The target is a bacterial transcriptional regulator of the PadR family: MAILSSDVLRGHVEAIILNSLSDGKKYGYEIRGFIESKSKGLYKPNEQSVYSALHRMEGCGYIKGNWGDERMGATRKYYEMTEEGKAMLENKRTEWEAAKMVIDALLSRD

The starting design is a helical minibinder of 86 residues: GDEEIRALLFDIRFEVAEAGFELVRRNPGISQDELAAAKNALLKERLRKFLRRHGKTVSDAELDDLVARGRRDGEDMDRAVLAILQ

Predicted starting complex, target first:
């Protein structure tokens, strides 16, 4: 059941993808699978959103992509965080904690 | 199994998307129609190779249908390809 609108997480897709790379390199399919699994099915970014975010982050130097060997006519690209990407992720985590505090206060019934 | 096929199809579509970004980078004036045509042709060629390596030969019309599905919804393409491979 898709409870969250895409707009709720829109500004966080890049940080979420960076976080998925914290434990090592991943292919794009693995990144999307990780996100769906860790969110317990509540968030499944569409394929285009994943493509676009990876492309932007590679262009900004937050991740580095490499082509792996693959059979069956597919060449697979995997990604890993750069040091700049690690710093960006930490900044996004800090920003989220501040946003969470503000939103909780403003949505409080009290 | 089915998850391996889905992963390979995802990577094919990702390769096509990367080729599209590269084409725009090298040809900044490319029209959307030209870009779409190039991406569709690449996807079609990759699907033909993929299916052939899995023992399936499909018509151009079937490949065009798969391409159209993949351009709209990759999971729809996955379902159609998996049905062919059954």
């Amino acid at each position: 059941m898709a409870i969250l609108s895409s707009d709720v997480l829109r500004g966080h897709v890049e940080a979420i993808i960076l976080n998925s790379l914290s434990d090592g390199k991943k292919y794009g399919y693995e990144i999307r699978g990780f996100i769906e699994s860790k969110s317990k099915g509540l968030y499944k970014p569409n394929e285009q959103s994943v493509y676009s975010a990876l492309h932007r982050m590679e262009g900004c130097g937050y991740i580095k992509g490499n082509w792996g060997d693959e059979r069956m006519g597919a060449t697979r690209k995997y990604y890993e965080m750069t040091e700049e990407g690690k710093a960006m992720l930490e900044n996004k985590r800090t920003e989220w904690e501040a946003a969470k505090m503000v939103i909780d206060a403003l949505l409080s019934r009290d | 199994g089915d998850e391996e096929i889905r992963a390979l199809l995802f990577d094919i579509r990702f390769e096509v998307a990367e080729a599209g970004f590269e084409l725009v980078r090298r040809n900044p004036g490319i029209s959307q129609d030209e870009l779409a045509a190039a991406k569709n042709a690449l996807l079609k060629e990759r699907l033909r190779k993929f299916l052939r390596r899995h023992g399936k030969t499909v018509s151009d019309a079937e490949l065009d249908d798969l391409v159209a599905r993949g351009r709209r919804d990759g999971e729809d393409m996955d379902r159609a390809v998996l049905a062919i491979l059954q």

The site spans target helices bearing Tyr29, Arg32, Glu47, Tyr51 and His55, strands bearing Trp67, Lys77 and Tyr79, and a loop that includes Glu70 through Arg76. The binder lays helix 1 across it, with support from helices 2 and 4. Each mutant is made from the best binder so far, the template, and compared with it. All structures, and the outcomes judged from their interfaces, are computed rather than measured.

What happens with Phe10→Met and Arg13→Lys together in helix 1? The phenylalanine rests against target Gly28, Tyr29, Arg32 and Glu47, and the arginine forms a salt bridge with that glutamate.

Prediction: Computed binding is essentially unchanged, and the template stays. Both new side chains keep the old partners, which suggests that another hydrophobic group and another positive charge can do the same jobs.

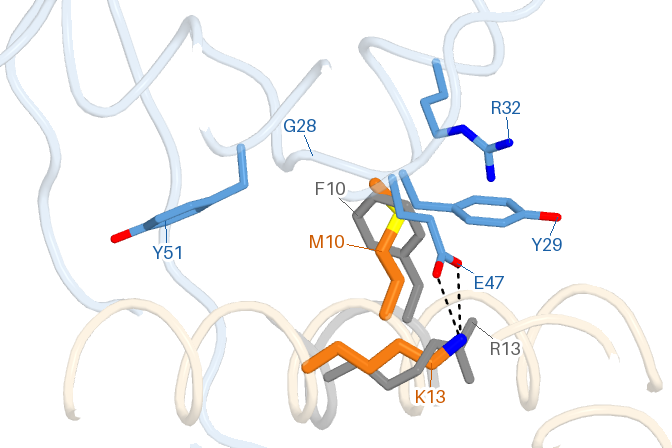
Phe10→Met and Arg13→Lys near target Tyr29, Arg32 and Glu47, with old side chains gray, new ones orange and target residues blue. Throughout, dashed lines are the polar contacts of just the one model drawn; some don't hold up in repeat predictions, and the text doesn't count them.

How about Arg53→Val in helix 2 with Gly74→Pro in helix 4? The arginine lies against target Met72, while the glycine only grazes target Glu47.

Prediction: The pair is computed to be favorable, and this mutant becomes the template. The valine touches target Met72 and Gly73, and the proline settles against target Glu47, although binder Glu75 loses its salt bridge to target Arg32. Closer packing may explain the gain, but neither mutation can be credited alone.

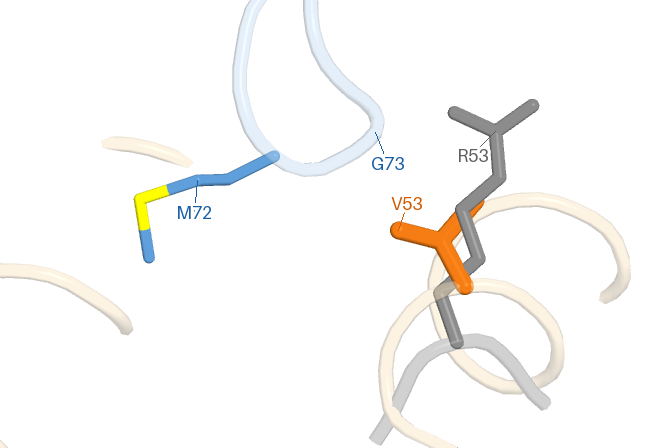
Arg53→Val beside target Met72 and Gly73.

What does Glu3→Met do at the start of helix 1, where the glutamate hydrogen-bonds to target Tyr29?

Prediction: The mutation is predicted to be harmless, but is not kept. Methionine hardly reaches the tyrosine, so the hydrogen bond seems to contribute little.

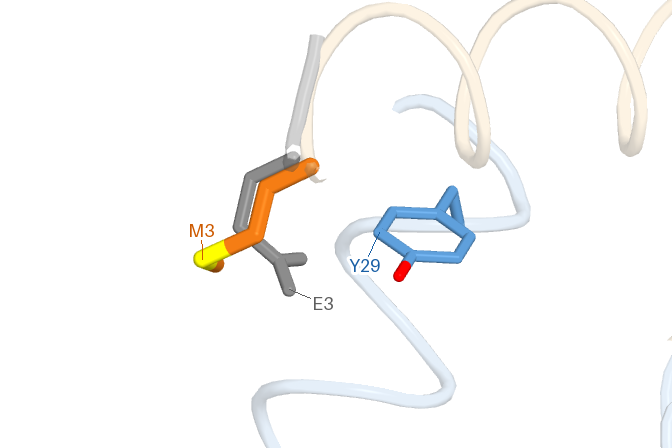
Glu3→Met beside target Tyr29.

What follows from Phe10→Arg, replacing the ring that sits among target Gly28, Tyr29, Arg32 and Glu47?

Prediction: This mutant is expected to be a far weaker binder and is dropped. It cannot be placed reliably on the target, leaving no contacts to read. Since methionine is tolerated here, the likely problem is burying a positive charge close to target Arg32.

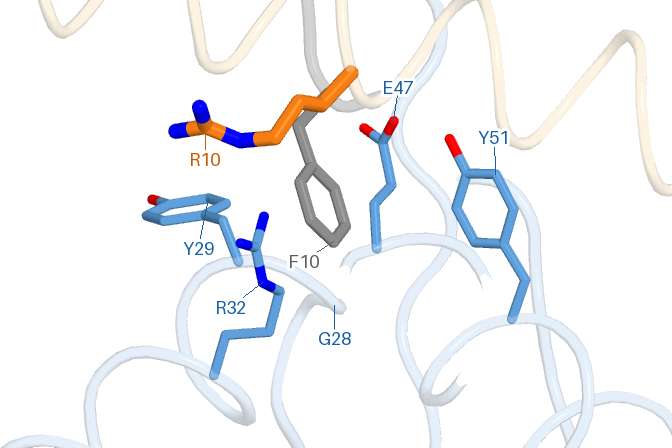
Phe10→Arg with target Gly28, Tyr29, Arg32 and Glu47.

How do Val53→Ala and Pro74→Ser compare with the template, whose valine meets target Met72 and Gly73 and whose proline meets target Glu47?

Prediction: Predicted binding is reduced, so valine and proline remain. Alanine reaches only target Met72, serine trades packing for a hydrogen bond to target Glu47, and binder Phe50 parts from target Gly73. Lost nonpolar contact at either or both positions is a plausible cause.

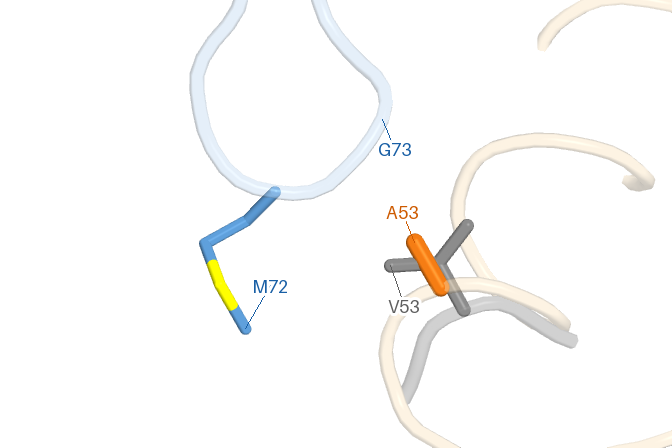
Val53→Ala beside target Met72 and Gly73.

Binder Lys49, in helix 2, forms a salt bridge with target Glu70. What is the effect of Lys49→Ser?

Prediction: It is computed to be neutral, and the template stands. Serine finds no lasting partner, while binder His54 gains a hydrogen bond to the backbone of target Met72. Either the bridge is worth little or the new bond offsets its loss.

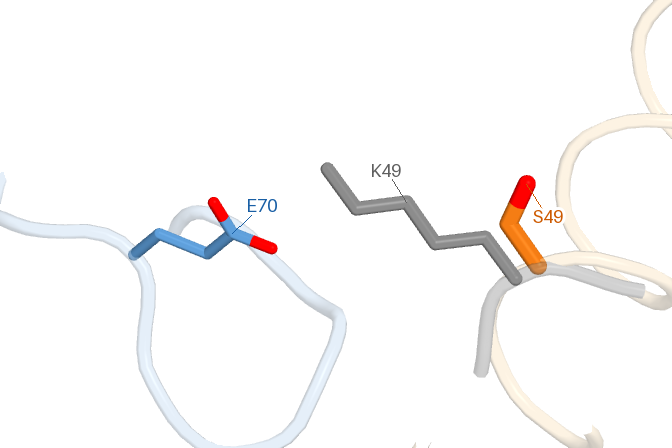
Lys49→Ser beside target Glu70.

Binder Ala17, in helix 1, touches target Tyr51. Where does Ala17→Ile rank?

Prediction: It is about level by the score and is not carried forward. Isoleucine leans on the same tyrosine and finds no further partner, so its extra bulk apparently adds little.

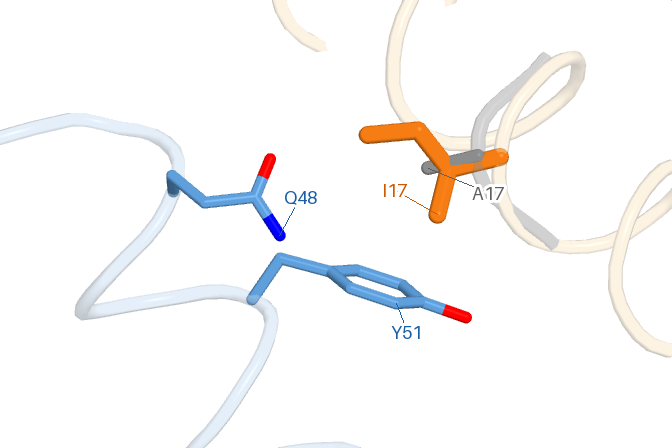
Ala17→Ile near target Gln48 and Tyr51.

One helical turn along, binder Phe21 lies against target His55. What comes of Phe21→Asp?

Prediction: Predicted binding is improved, making this the new template. Aspartate stays against target His55 and adds a hydrogen bond to target Tyr51. The backbone of binder Ala17 also bonds to that tyrosine, and binder Glu18 to target Trp67. These aromatic target side chains all carry polar groups, which may be why a carboxylate suits them.

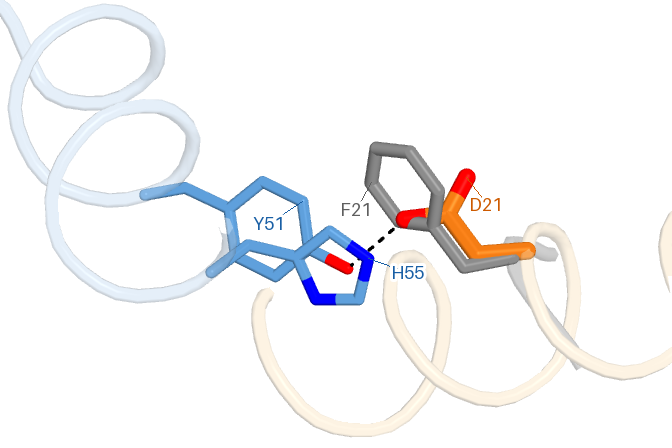
Phe21→Asp beside target Tyr51 and His55.

What about Phe14→Glu in the middle of helix 1, where the ring contacts target Val50, Tyr51 and Leu54?

Prediction: The mutation is computed to be highly unfavorable and is set aside. The binder adopts a different pose, with the glutamate against target Gly28 and Tyr29, hydrogen-bonded to the latter's backbone and paired with target Arg76. The hydrophobic patch probably cannot accommodate a charge in place of the ring.

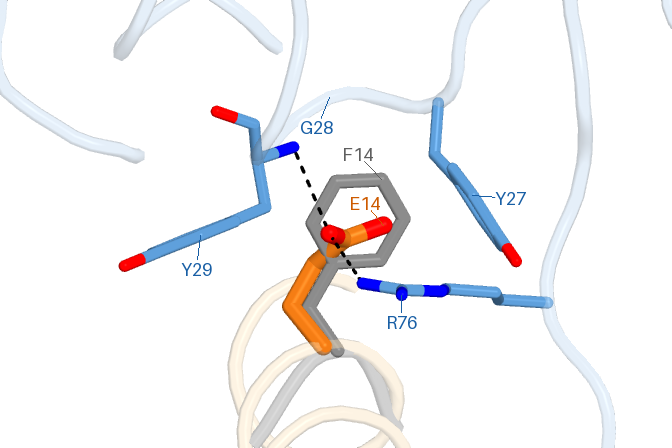
Phe14→Glu near target Gly28, Tyr29 and Arg76, with the old binder superimposed on the new pose.

Binder Ala7, in helix 1, sits against target Tyr29. How does Ala7→Asp fare?

Prediction: Predicted binding is greatly reduced, and alanine stays. Aspartate still touches the tyrosine and even forms a salt bridge with target Arg32, but binder Glu3 and Arg6 both lose contact with target Tyr29. A larger, charged group seems to disturb the close fit around that ring.

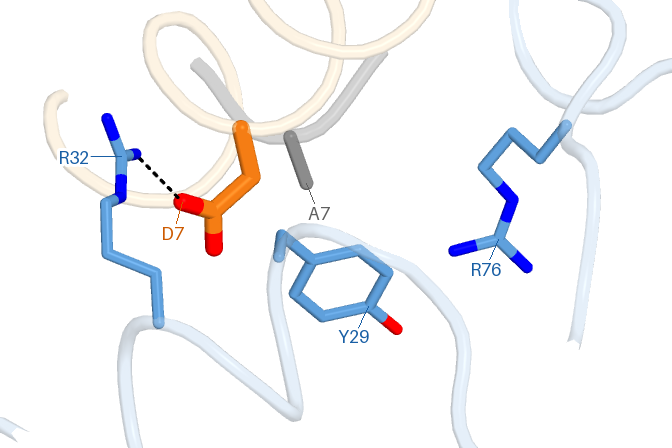
Ala7→Asp with target Tyr29, Arg32 and Arg76.

In helix 4, binder Glu75 pairs with target Lys44. What does the charge reversal Glu75→Lys bring?

Prediction: Modelled binding is practically unchanged, and the template is retained. The new lysine has no consistent target partner, and binder His54 gains a hydrogen bond to the backbone of target Met72. The original salt bridge appears dispensable.

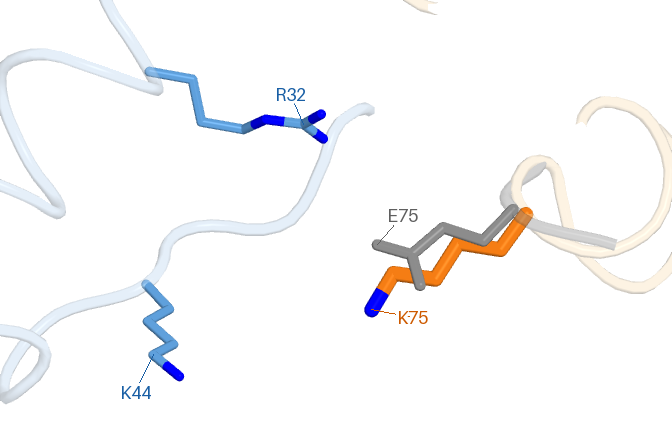
Glu75→Lys near target Arg32 and Lys44.

And Asp21→Ser, given that the aspartate hydrogen-bonds to target Tyr51 and touches target His55?

Prediction: Serine is inferior by the score, so aspartate is kept. The side-chain bond to the tyrosine survives, but the histidine contact goes, as do the hydrogen bonds from binder Ala17 to target Tyr51 and from binder Glu18 to target Trp67. Of the three residues tried here, only aspartate engages both tyrosine and histidine, which may explain its advantage.

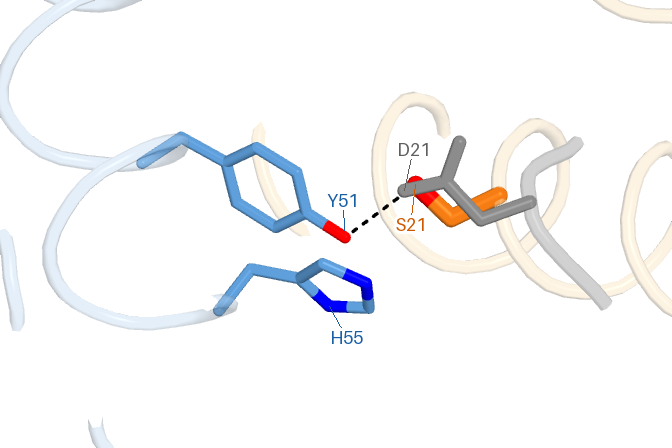
Asp21→Ser beside target Tyr51 and His55.

What results from combining Ala7→Phe with His54→Phe? The alanine contacts target Tyr29, and the histidine, in helix 2, contacts target Met72.

Prediction: The combination is predicted to be very harmful and is discarded. No dependable pose emerges. Crowding at binder position 7 would agree with the aspartate result, but the mutation at position 54 could also be responsible.

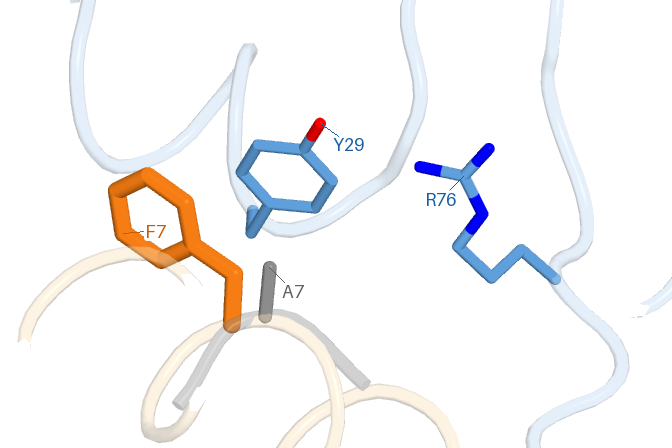
Ala7→Phe with target Tyr29 and Arg76.

Binder Ile12, in helix 1, meets Ala74 in the target loop. What does Ile12→Trp do?

Prediction: A weaker binder is expected, and isoleucine remains. Tryptophan still touches that alanine, but among other shifts, binder Leu8 leaves target Ala74 for Met72 and binder Phe50 loses target Gly73. The large ring may unsettle packing along the loop, though gains elsewhere make the contacts inconclusive.

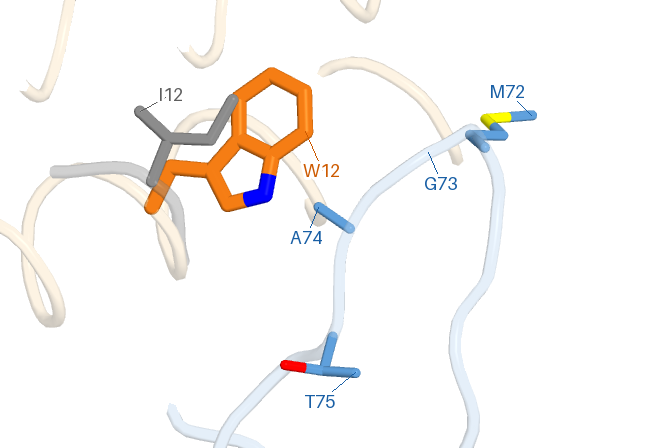
Ile12→Trp alongside target Met72, Gly73, Ala74 and Thr75.

How does Phe14→Trp rank, with the phenylalanine lying on target Val50, Tyr51 and Leu54?

Prediction: The mutation is predicted to be helpful and joins the template. Tryptophan keeps those partners, extends to target Gly28 and Tyr79, and hydrogen-bonds to the latter. Unlike glutamate, the indole likely covers the hydrophobic patch while offering a polar group at its rim.

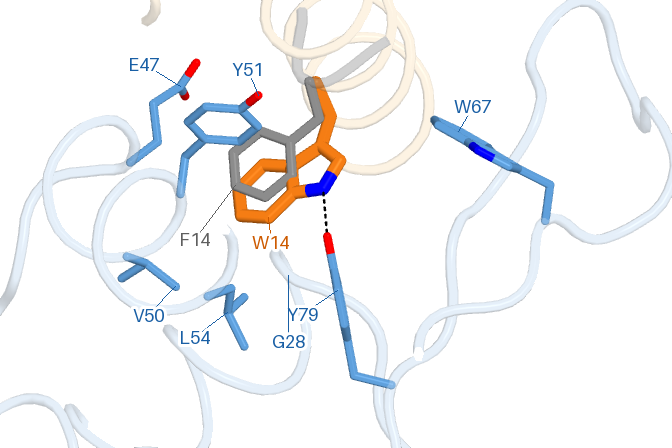
Phe14→Trp among target Gly28, Val50, Tyr51, Leu54 and Tyr79.

What happens with Trp14→Glu plus Glu18→Asp in helix 1? The tryptophan spans target Gly28, Val50, Tyr51, Leu54 and Tyr79. Binder Glu18 touches target Tyr51 and Trp67 and pairs with target Lys77, close to the like charge of target Glu58.

Prediction: This mutant is far inferior by the score, and the template holds. Its placement on the target is too uncertain to interpret. Glutamate at binder position 14 is already very unfavorable alone, so it is the likelier cause, and the effect of Glu18→Asp remains unknown.

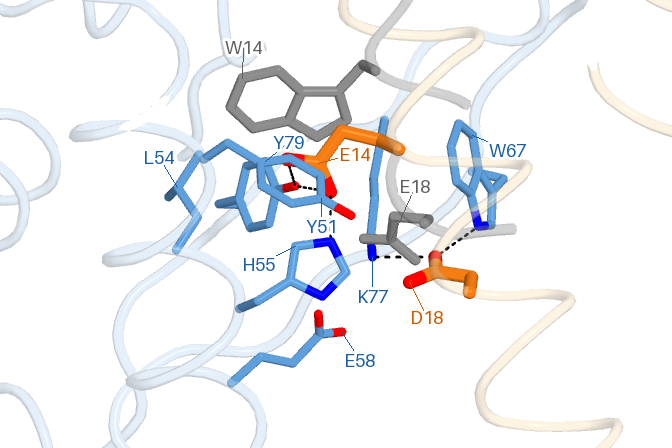
Trp14→Glu and Glu18→Asp with target Tyr51, Leu54, Glu58, Trp67, Lys77 and Tyr79.

The best design overall carries Phe14→Trp, Phe21→Asp, Arg53→Val and Gly74→Pro, and is expected to be a far stronger binder than the start.

Its sequence is: GDEEIRALLFDIRWEVAEAGDELVRRNPGISQDELAAAKNALLKERLRKFLRVHGKTVSDAELDDLVARGRRDPEDMDRAVLAILQ

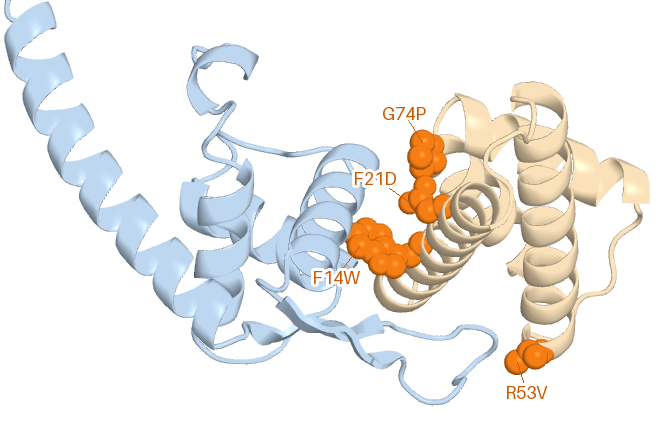
The whole final complex, with the target pale blue, the binder pale orange and side chains that differ from the start as orange spheres.

What, then, does this target want from a binder? The predictions favor an interface carried by helix 1, with a large aromatic residue at position 14, tryptophan being the best tried, a hydrophobic one such as phenylalanine or methionine at 10, and a small alanine at 7 against target Tyr29. At binder position 21 they favor aspartate, which reaches both target Tyr51 and His55. Valine at binder position 53 and proline at 74, tested only together, supply supporting packing.

The predictions argue against charge at binder positions 7, 10 and 14, against tryptophan's bulk at 12, and against shortening 21 to serine. Binder positions 3, 13, 17, 49 and 75 tolerate the replacements tried, even where a hydrogen bond or salt bridge disappears. Close fit along the central helix appears to matter more than charge pairing at the edges.